# Side-chain swaps in a nanobody against the abasic site processing protein

The target is the abasic site processing protein from Gammaproteobacteria.

Target sequence: MCGRFTRDFTWQQVREFSHMLDLVVPAEDPAPAWNIAPTDPHPVIVAHGDGGLVQEMRWGLLPPWQKDTKLAFATINARLESVAEKPAFRGAWKQRRAIVPASGYYEWPVIDGKKRPHWIRLAESPVMLFGGVWETRSDGAGGSLLTYSIVTRAADPVIRPVHDRMPLILPPEVLQDWLHGDAEQAMAIAHAVPEPALVFHEVGAAVGNVRNQGAQLIEPLACPADGLFP

Starting nanobody binder, numbered sequentially along the chain: EVQLVESGGGLVQPGGSLTLSCAASGFTLSKYAMAWYRQAPGKKRELVAGILKYGVTKYADSVKGRFTISRDNAKNSVYLQMNSLRAEDTAVYYCAASKRGGNNKERRFDYWGQGTLVTVSS

This is the structural model for those sequences.
């Protein structure tokens, strides 16, 4: 389950990476965050005109029938294998797909009986784009509450030592058709995209507490002093 | 210079088949979204079929199940296999290429061929 990720990018970096999408971005860059958890706000890209627009959303999609705004952990991720069929996601899959910009994400493999967090990112880009779905509802005060879920799939071989699931990571070439295509085309895209070039390293246990923040959270654990590392 | 050249158009009877070809020069076709559009006399140009990077395809409802778009990267070419042709398929067929993707929007296609006429008539 993808349950934590990082935001350390500028809108210029996002626009350059997603240059094939006509993207309207906010004037100010997002504040960095190195420990984003469910319920946290995050800028999310949605369809707008012929391109995309950034909207602030809460992580943890609220199904259309849910009356309250209580977080349902079951909806922070949407499994690609069932997203088109599950009642919580099928409407959003059809009409409200999203792109979730991130700088990397965390997973907690069990190694020697202990959960040992690892930070995962693209080898050659500061920005990675998750496929997502979103919902909207009244906030009860004349405004709207926007919520999203990250689409997940079976892990690629490079990630299997860390976790058996991974987020759907979108290359820039499919972004237009991901947002604006129909549900059948979006599913075909999700299955056809190439394996992303992911790298990872172990980080300190501090990230386990959602209250911990700061760039130090992604620092690699100290390696043996003999200099064996790239 | 970037060029798209269509071929394979002609006269065919209803129920017949025809294969259109589009040869690209001046760019690597596999790096682009490719599409076939058509324009019948007196009508607006419309999408017939598209093929994205990674082989994802899309078809207009009117041709789904009858037409097949394909790509041959070794020959830098895209094809449209047209089966069970109907009089309504009579049109000039255009090959188009887009670096940005654009299955849903004609204006997102950067390069266009000159067209090849398909006539479906008894």
């Amino acid at each position: 389950m993808c349950g934590r990720f990082t935001r350390d990018f500028t809108w210029q970096q996002v626009r350059e990476f997603s240059h094939m999408l006509d993207l309207v971005v906010p004037a100010e860059d997002p504040a960095p965050a190195w420990n984003i958890a469910p319920t946290d706000p995050h800028p999310v890209i949605v369809a707008h005109g012929d391109g995309g627009l950034v909207q602030e959303m809460r992580w943890g999609l609220l199904p259309p029938w849910q009356k309250d705004t209580k977080l349902a952990f079951a909806t922070i991720n949407a499994r690609l294998e069932s997203v088109a069929e599950k009642p919580a996601f099928r409407g959003a899959w059809k009409q409200r797909r999203a792109i979730v910009p991130a700088s990397g994400y965390y997973e907690w493999p069990v190694i020697d009986g202990k959960k040992r967090p690892h930070w995962i990112r693209l080898a050659e880009s500061p920005v990675m784009l998750f496929g997502g779905v979103w919902e909207t509802r009244s906030d009860g005060a004349g405004g709207s509450l926007l919520t999203y879920s990250i689409v997940t799939r079976a892990a690629d071989p490079v990630i299997r030592p860390v976790h058996d699931r991974m987020p759907l990571i979108l290359p820039p070439e499919v972004l237009q058709d991901w947002l604006h295509g129909d549900a059948e085309q979006a599913m075909a895209i999700a299955h056809a995209v190439p394996e992303p070039a992911l790298v990872f390293h172990e980080v300190g246990a501090a990230v386990g507490n959602v209250r911990n923040q700061g760039a130090q959270l992604i620092e690699p654990l100290a390696c043996p002093a003999d200099g064996l590392f790239p | 210079e970037v060029q798209l050249v269509e071929s394979g158009g002609g006269l065919v009877q209803p129920g017949g088949s025809l294969t259109l070809s589009c040869a690209a020069s001046g760019f690597t076709l596999s790096k682009y979204a490719m599409a076939w559009y058509r324009q019948a006399p007196g009508k607006k140009r419309e999408l017939v079929a598209g093929i994205l990077k990674y082989g994802v395809t899309k078809y207009a409802d009117s041709v789904k199940g009858r037409f097949t778009i394909s790509r041959d990267n070794a020959k830098n070419s895209v094809y449209l296999q047209m089966n069970s042709l109907r009089a309504e398929d009579t049109a000039v067929y255009y090959c188009a290429a887009s670096k940005r993707g654009g299955n849903n929007k004609e204006r997102r296609f950067d390069y266009w061929g000159q067209g090849t006429l398909v006539t479906v008539s008894s």

All the structures and binding outcomes here come from prediction, and none has been measured.

## CDR2 and CDR3 at the target surface

Q: How would predicted binding shift if the binder took on Y54→H?

A: It would likely weaken. In CDR2, Y54 lies against target P171, V174, A192 and P194 and hydrogen bonds to E173. With histidine, the binder has no reliable modelled position, perhaps because the smaller, more polar ring covers this nonpolar patch poorly. The starting design remains the parent sequence, the one on which the next trial builds.

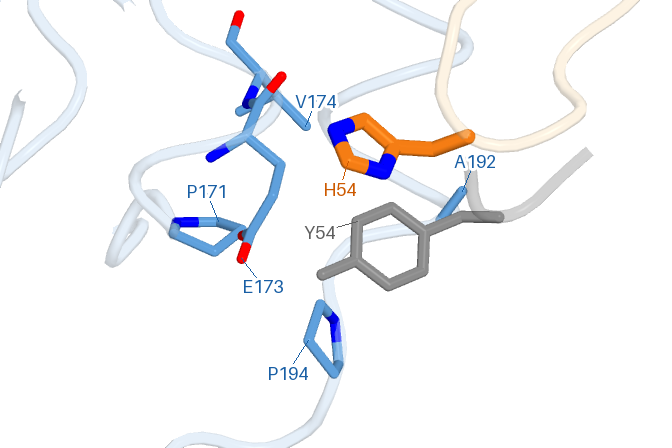
Y54→H near target P171, E173, V174, A192 and P194, with the old side chain gray, the new one orange and target residues blue. Only one of the repeated predictions is pictured each time, with dashes for its possible hydrogen bonds; the description keeps to bonds found in a majority of the models.

Q: Does R107→L reduce the binder's predicted affinity for the target?

A: Yes, it is expected to reduce it. In CDR3, R107 forms a salt bridge with D50 in a target loop. Leucine has no charge to pair with that carboxylate, which may explain why the variant cannot be placed with confidence. R107 stays.

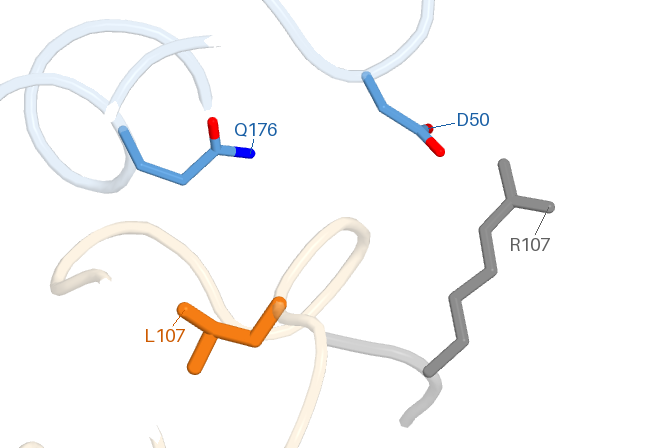
R107→L, overlaid on the parent's pose, with target D50 and Q176.

Q: Indicate whether L52→Y raises, lowers or preserves modelled binding.

A: It lowers it, by prediction. The binder's L52, in CDR2, rests on the target's helical residues D177 and I189. Tyrosine yields no dependable complex, and a plausible reason is that its rigid ring is too bulky for the space. The swap is dropped.

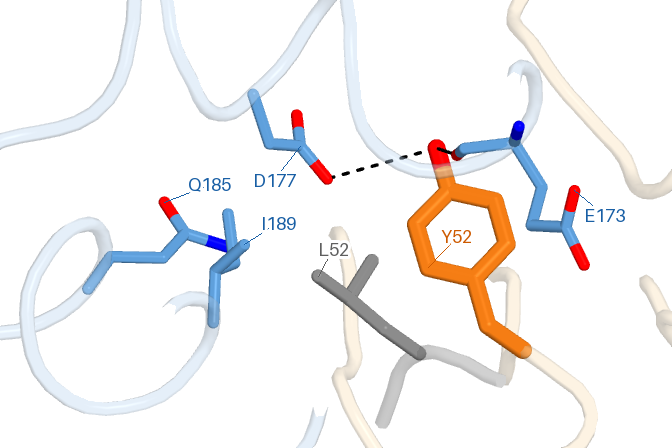
L52→Y beside target E173, D177, Q185 and I189.

Q: Does L52→N affect how the binder is predicted to bind?

A: It seems to: computed binding weakens. The leucine's contacts with target D177 and I189 give way to an uncertain arrangement. Asparagine is close to leucine in size but polar, so this position appears to need nonpolar character as well as a suitable shape. The parent sequence is unchanged.

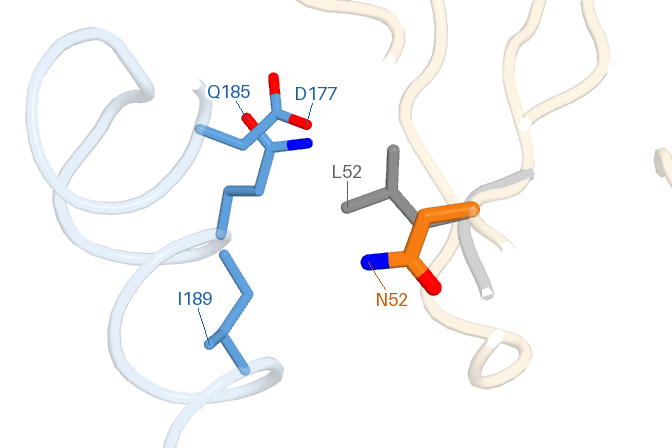
L52→N, superimposed on the parent's pose, with target D177, Q185 and I189.

Q: State how K99→E + N103→T alters the modelled interaction between binder and target.

A: The interaction is predicted to be enhanced. Both swaps lie in CDR3. Position 99 only grazes target M20, whether it holds lysine or glutamate. N103 makes marginal contact with target D177 and Q185, whereas T103 hydrogen bonds to Q185 and, through its own backbone, to D177. These bonds offer a possible explanation, but neither swap is tested alone, so the gain belongs to the pair. Both enter the parent sequence.

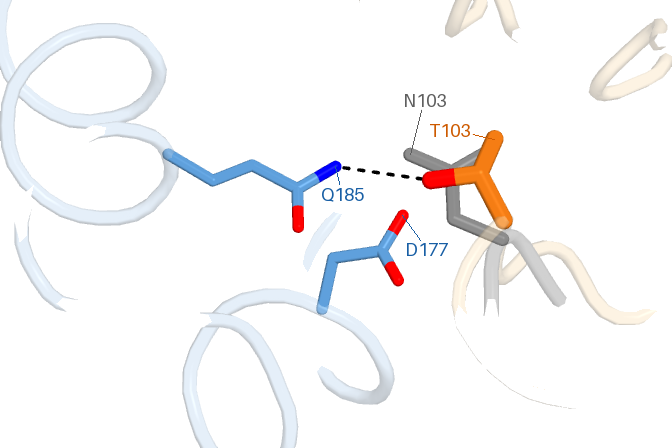
N103→T beside target D177 and Q185.

## CDR2 and the target's helices

Q: Say whether Y54→R + K58→Q raises predicted binding.

A: It doesn't; it lowers predicted binding sharply. In the parent, Y54 occupies the target patch around V174 and P194, while K58, also in CDR2, just brushes target D182 and Q185. No trustworthy complex emerges for the variant. A charged arginine would seem ill suited to the tyrosine's largely nonpolar site, though the effects of the two swaps cannot be separated. Neither is kept.

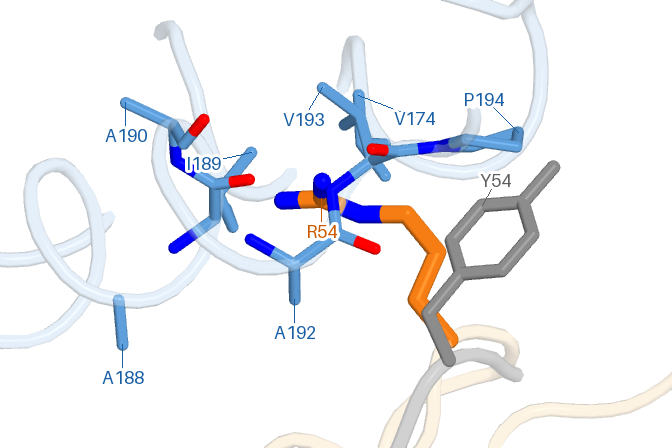
Y54→R, overlaid on the parent's pose, with target residues including V174, I189, A192 and P194.

Q: How would computed binding shift if the binder took on Y54→N?

A: It would likely weaken a great deal. The binder's placement becomes uncertain. Asparagine can form hydrogen bonds, but it is probably too short and polar to cover target P171, V174, A192 and P194 while reaching E173 as tyrosine does. Y54 stays.

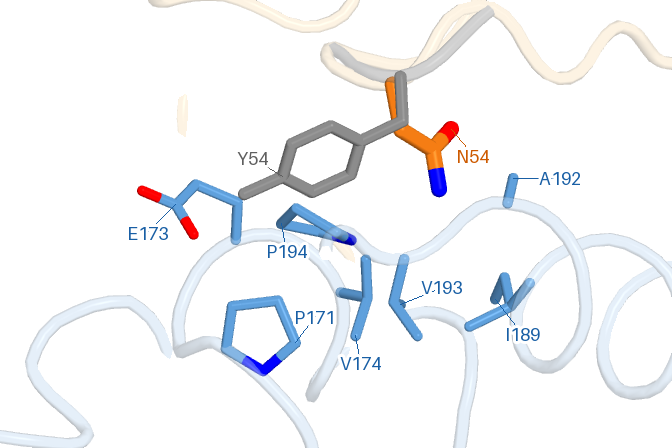
Y54→N, set onto the parent's pose, with target residues including P171, E173, V174, A192 and P194.

Q: Does L52→M reduce the binder's expected affinity?

A: No, it raises the predicted affinity greatly. Methionine keeps leucine's contacts with target D177 and I189 and also reaches V174. Elsewhere, binder K58 settles against target Q185, and the backbone of binder N104 gains a hydrogen bond to target D177. A longer, flexible, nonpolar chain seems to fill this space without tyrosine's bulk or asparagine's polarity. M52 joins the parent sequence.

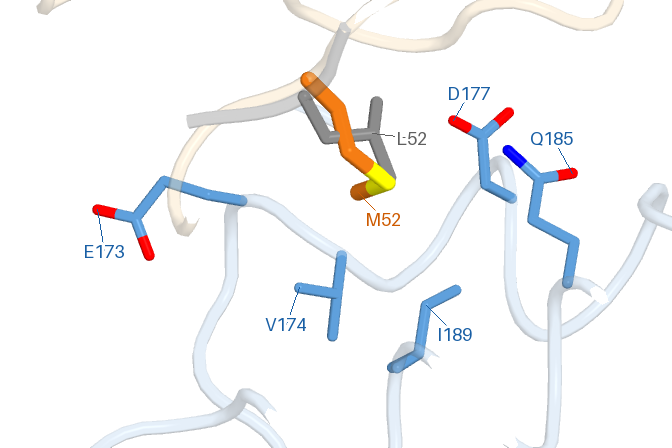
L52→M among target E173, V174, D177, Q185 and I189.

## CDR3 around target Q176

Q: Indicate whether G102→A raises, lowers or preserves predicted binding.

A: It lowers it, and by a wide computed margin. In CDR3, G102 only skims target Q176 and D177, while alanine presses against Q176. Nearby, binder N104 and K105 both lose their packing against target H180, and N104 loses its hydrogen bond to target Q185. New contacts appear from binder R100, N104 and R108 to target M20, D177 and Q176, respectively, but evidently do not compensate. Even a methyl group may be enough to shift this loop, so G102 stays.

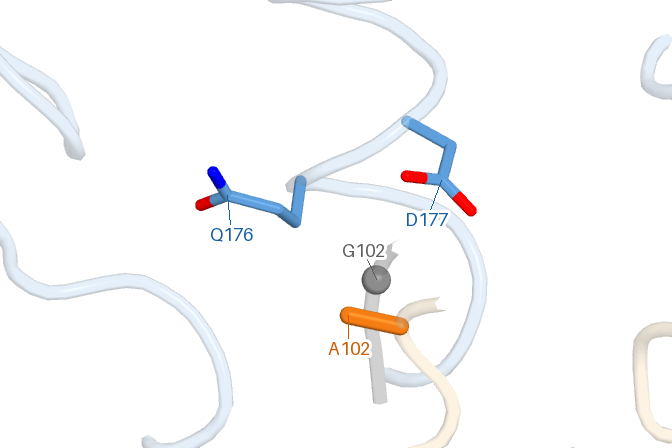
G102→A beside target Q176 and D177.

Q: Does R108→Y affect how the binder is modelled to bind?

A: It seems to: predicted binding improves. In CDR3, R108 forms a salt bridge with target D22, hydrogen bonds to the backbone of M20 and lies against Q176. Tyrosine keeps the Q176 contact and exchanges the others for packing against target L21 and a hydrogen bond to the backbone of D50.

Binder R100 also trades a salt bridge with target D22 for contact with L21 and a hydrogen bond to the H19 backbone, and binder N104 gains packing against target D177. Binder K58 loses its packing against target Q185, and framework K64 its salt bridge with target E184. A closer fit around target L21 appears to outweigh these losses. Y108 is carried forward.

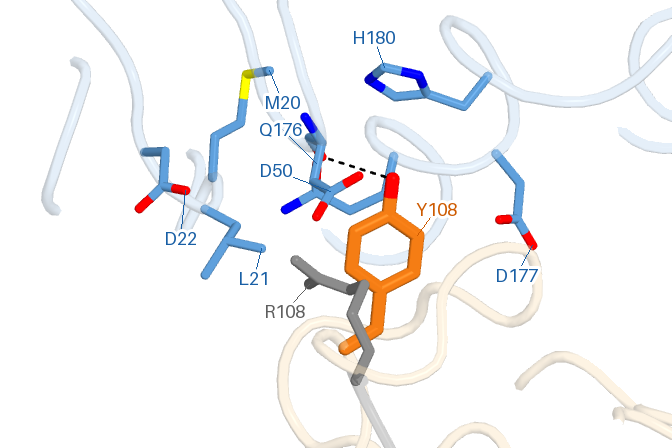
R108→Y with target residues including M20, L21, D22, D50 and Q176.

## The two loops along target P171 to Q185

Q: State how Y54→E alters the computed interaction with the target.

A: The interaction is predicted to be greatly diminished. No convincing bound arrangement is found. Glutamate removes the ring that covers the target's nonpolar patch and would put a negative charge near target E173, probably replacing a hydrogen bond with repulsion. The parent sequence keeps Y54.

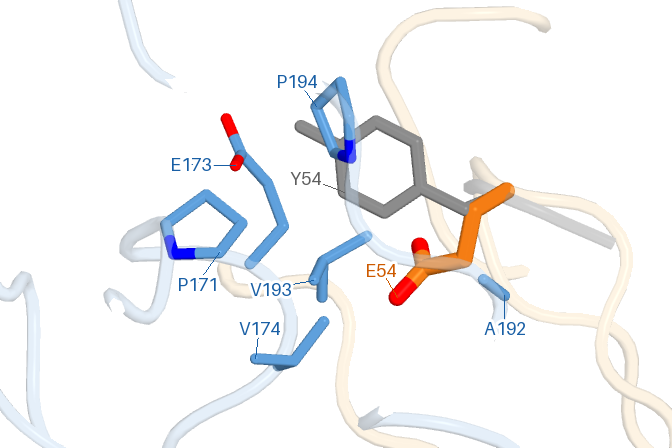
Y54→E, overlaid on the parent's pose, with target residues including P171, E173, V174, A192 and P194.

Q: Say whether G102→R raises modelled binding.

A: It doesn't; modelled binding falls steeply. The glycine makes only glancing contact with target E173, Q176 and D177, and the arginine variant cannot be positioned reliably. Although the acidic neighbours might seem to invite a positive charge, this result and the alanine trial together suggest that the loop needs glycine's small size or backbone freedom. G102 is retained.

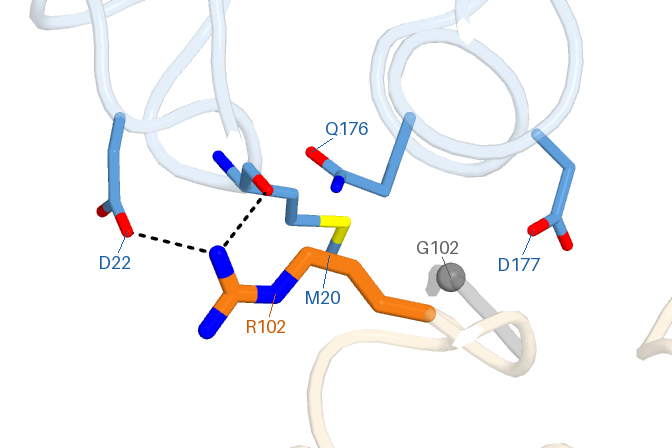
G102→R near target M20, D22, Q176 and D177.

Q: How would predicted binding shift if the binder took on K53→I + Y108→R?

A: It would likely weaken a great deal. In CDR2, isoleucine still touches target E173 but lacks the salt bridge that K53 makes, while binder Y54 gains packing against E173. Arginine at 108 recovers its bonds to target M20 and D22 at the cost of tyrosine's contacts with L21 and D50. Binder R100 loses its hold on target H19 and L21, and binder N104 its packing against target D177.

The earlier trial at 108 already favors tyrosine over arginine. The larger difference here suggests that removing K53 adds a cost, though that swap is never tested alone. Neither swap is kept.

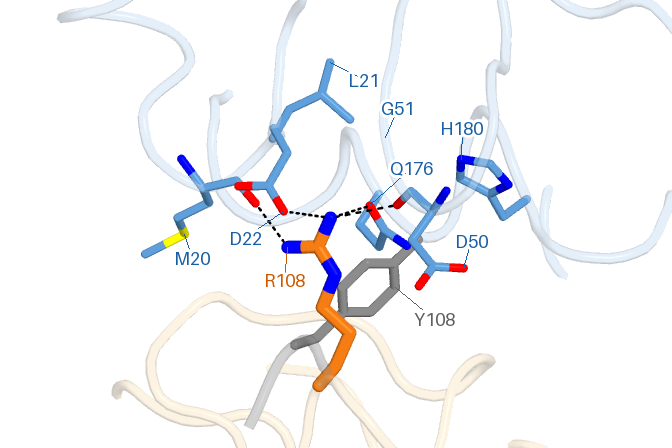
Y108→R with target residues including M20, L21, D22, D50 and Q176.

Q: Does Y54→F reduce the binder's computed affinity?

A: Yes, it is predicted to reduce it greatly. Phenylalanine lies against target P171, E173, V174 and P194, but the hydrogen bond to E173 and the contact with A192 are gone. Elsewhere, binder K64 regains its salt bridge with target E184, binder K105 meets target Q176, and binder N104 loses packing against target D177. Since the swap removes only a hydroxyl, this site appears to need that group as well as the ring. Y54 stays.

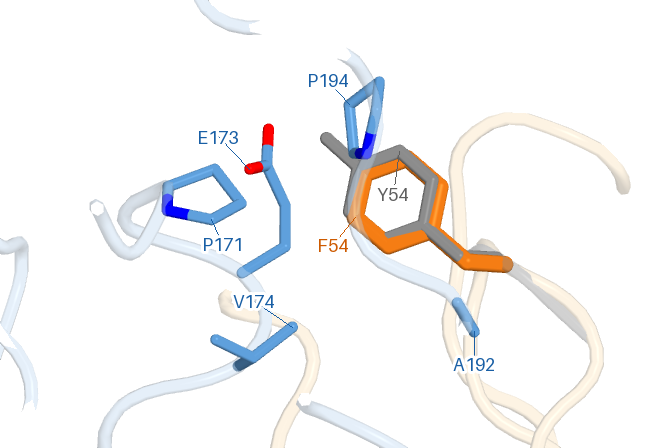
Y54→F among target P171, E173, V174, A192 and P194.

Q: Indicate whether N104→L raises, lowers or preserves expected binding.

A: It lowers it substantially, by prediction. In CDR3, N104 hydrogen bonds to target D177 through both backbone and side chain, bonds to Q185, and rests against D177 and H180. Leucine is similar in size but has no side-chain amide, and the variant finds no secure place on the target. A broken polar network is the likely cause, and N104 is retained.

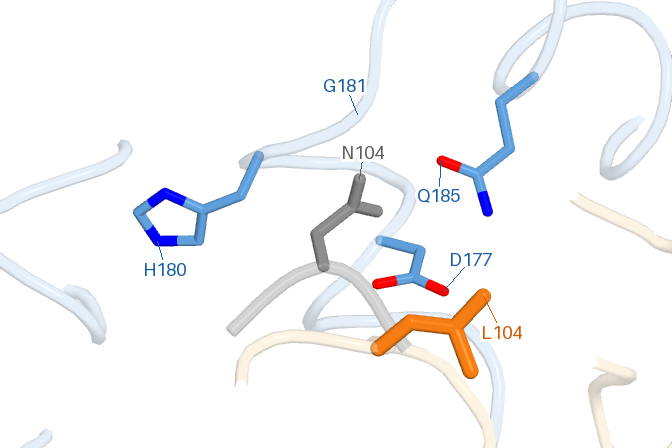
N104→L, superimposed on the parent's pose, with target D177, H180, G181 and Q185.

## The whole interface

The best design in the series carries L52→M + K99→E + N103→T + R108→Y. Its interface is modelled with confidence, and it is predicted to bind far better than the starting design.

Final sequence: EVQLVESGGGLVQPGGSLTLSCAASGFTLSKYAMAWYRQAPGKKRELVAGIMKYGVTKYADSVKGRFTISRDNAKNSVYLQMNSLRAEDTAVYYCAASERGGTNKERYFDYWGQGTLVTVSS

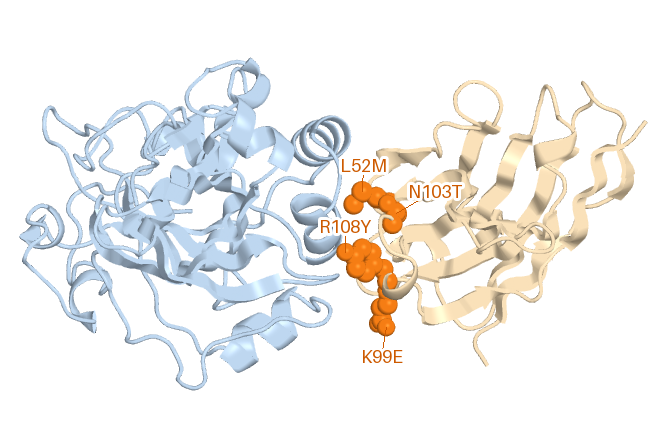
The whole final complex, with the target pale blue, the binder pale orange and the side chains that differ from the start as orange spheres.

In CDR2, the predictions favor nonpolar packing with polar links to target E173. Binder position 54 wants tyrosine, whose ring covers target P171, V174, A192 and P194 while its hydroxyl bonds to E173. Position 52 does best with methionine, against target V174, D177 and I189. Beside them, binder K53 pairs with target E173, and binder V56 rests on target A188 and I189.

In CDR3, they favor glycine at 102, followed by the small polar residues T103 and N104, which hydrogen bond to target D177 and Q185. Binder E99 accompanies T103 but has no clear interface role. The positive charges of binder K105 and R107 meet target D50, with R107 also reaching D22. Binder R100 and Y108 both lie against target L21 and Q176 and hydrogen bond to the target's backbone.

The predictions argue against a bulky ring or a short polar side chain at binder position 52, added bulk at 102, and leucine in place of N104 or R107. Removing the charge at 53 is probably unfavorable too. At 54, they disfavor every replacement tried, even one as close to tyrosine as phenylalanine.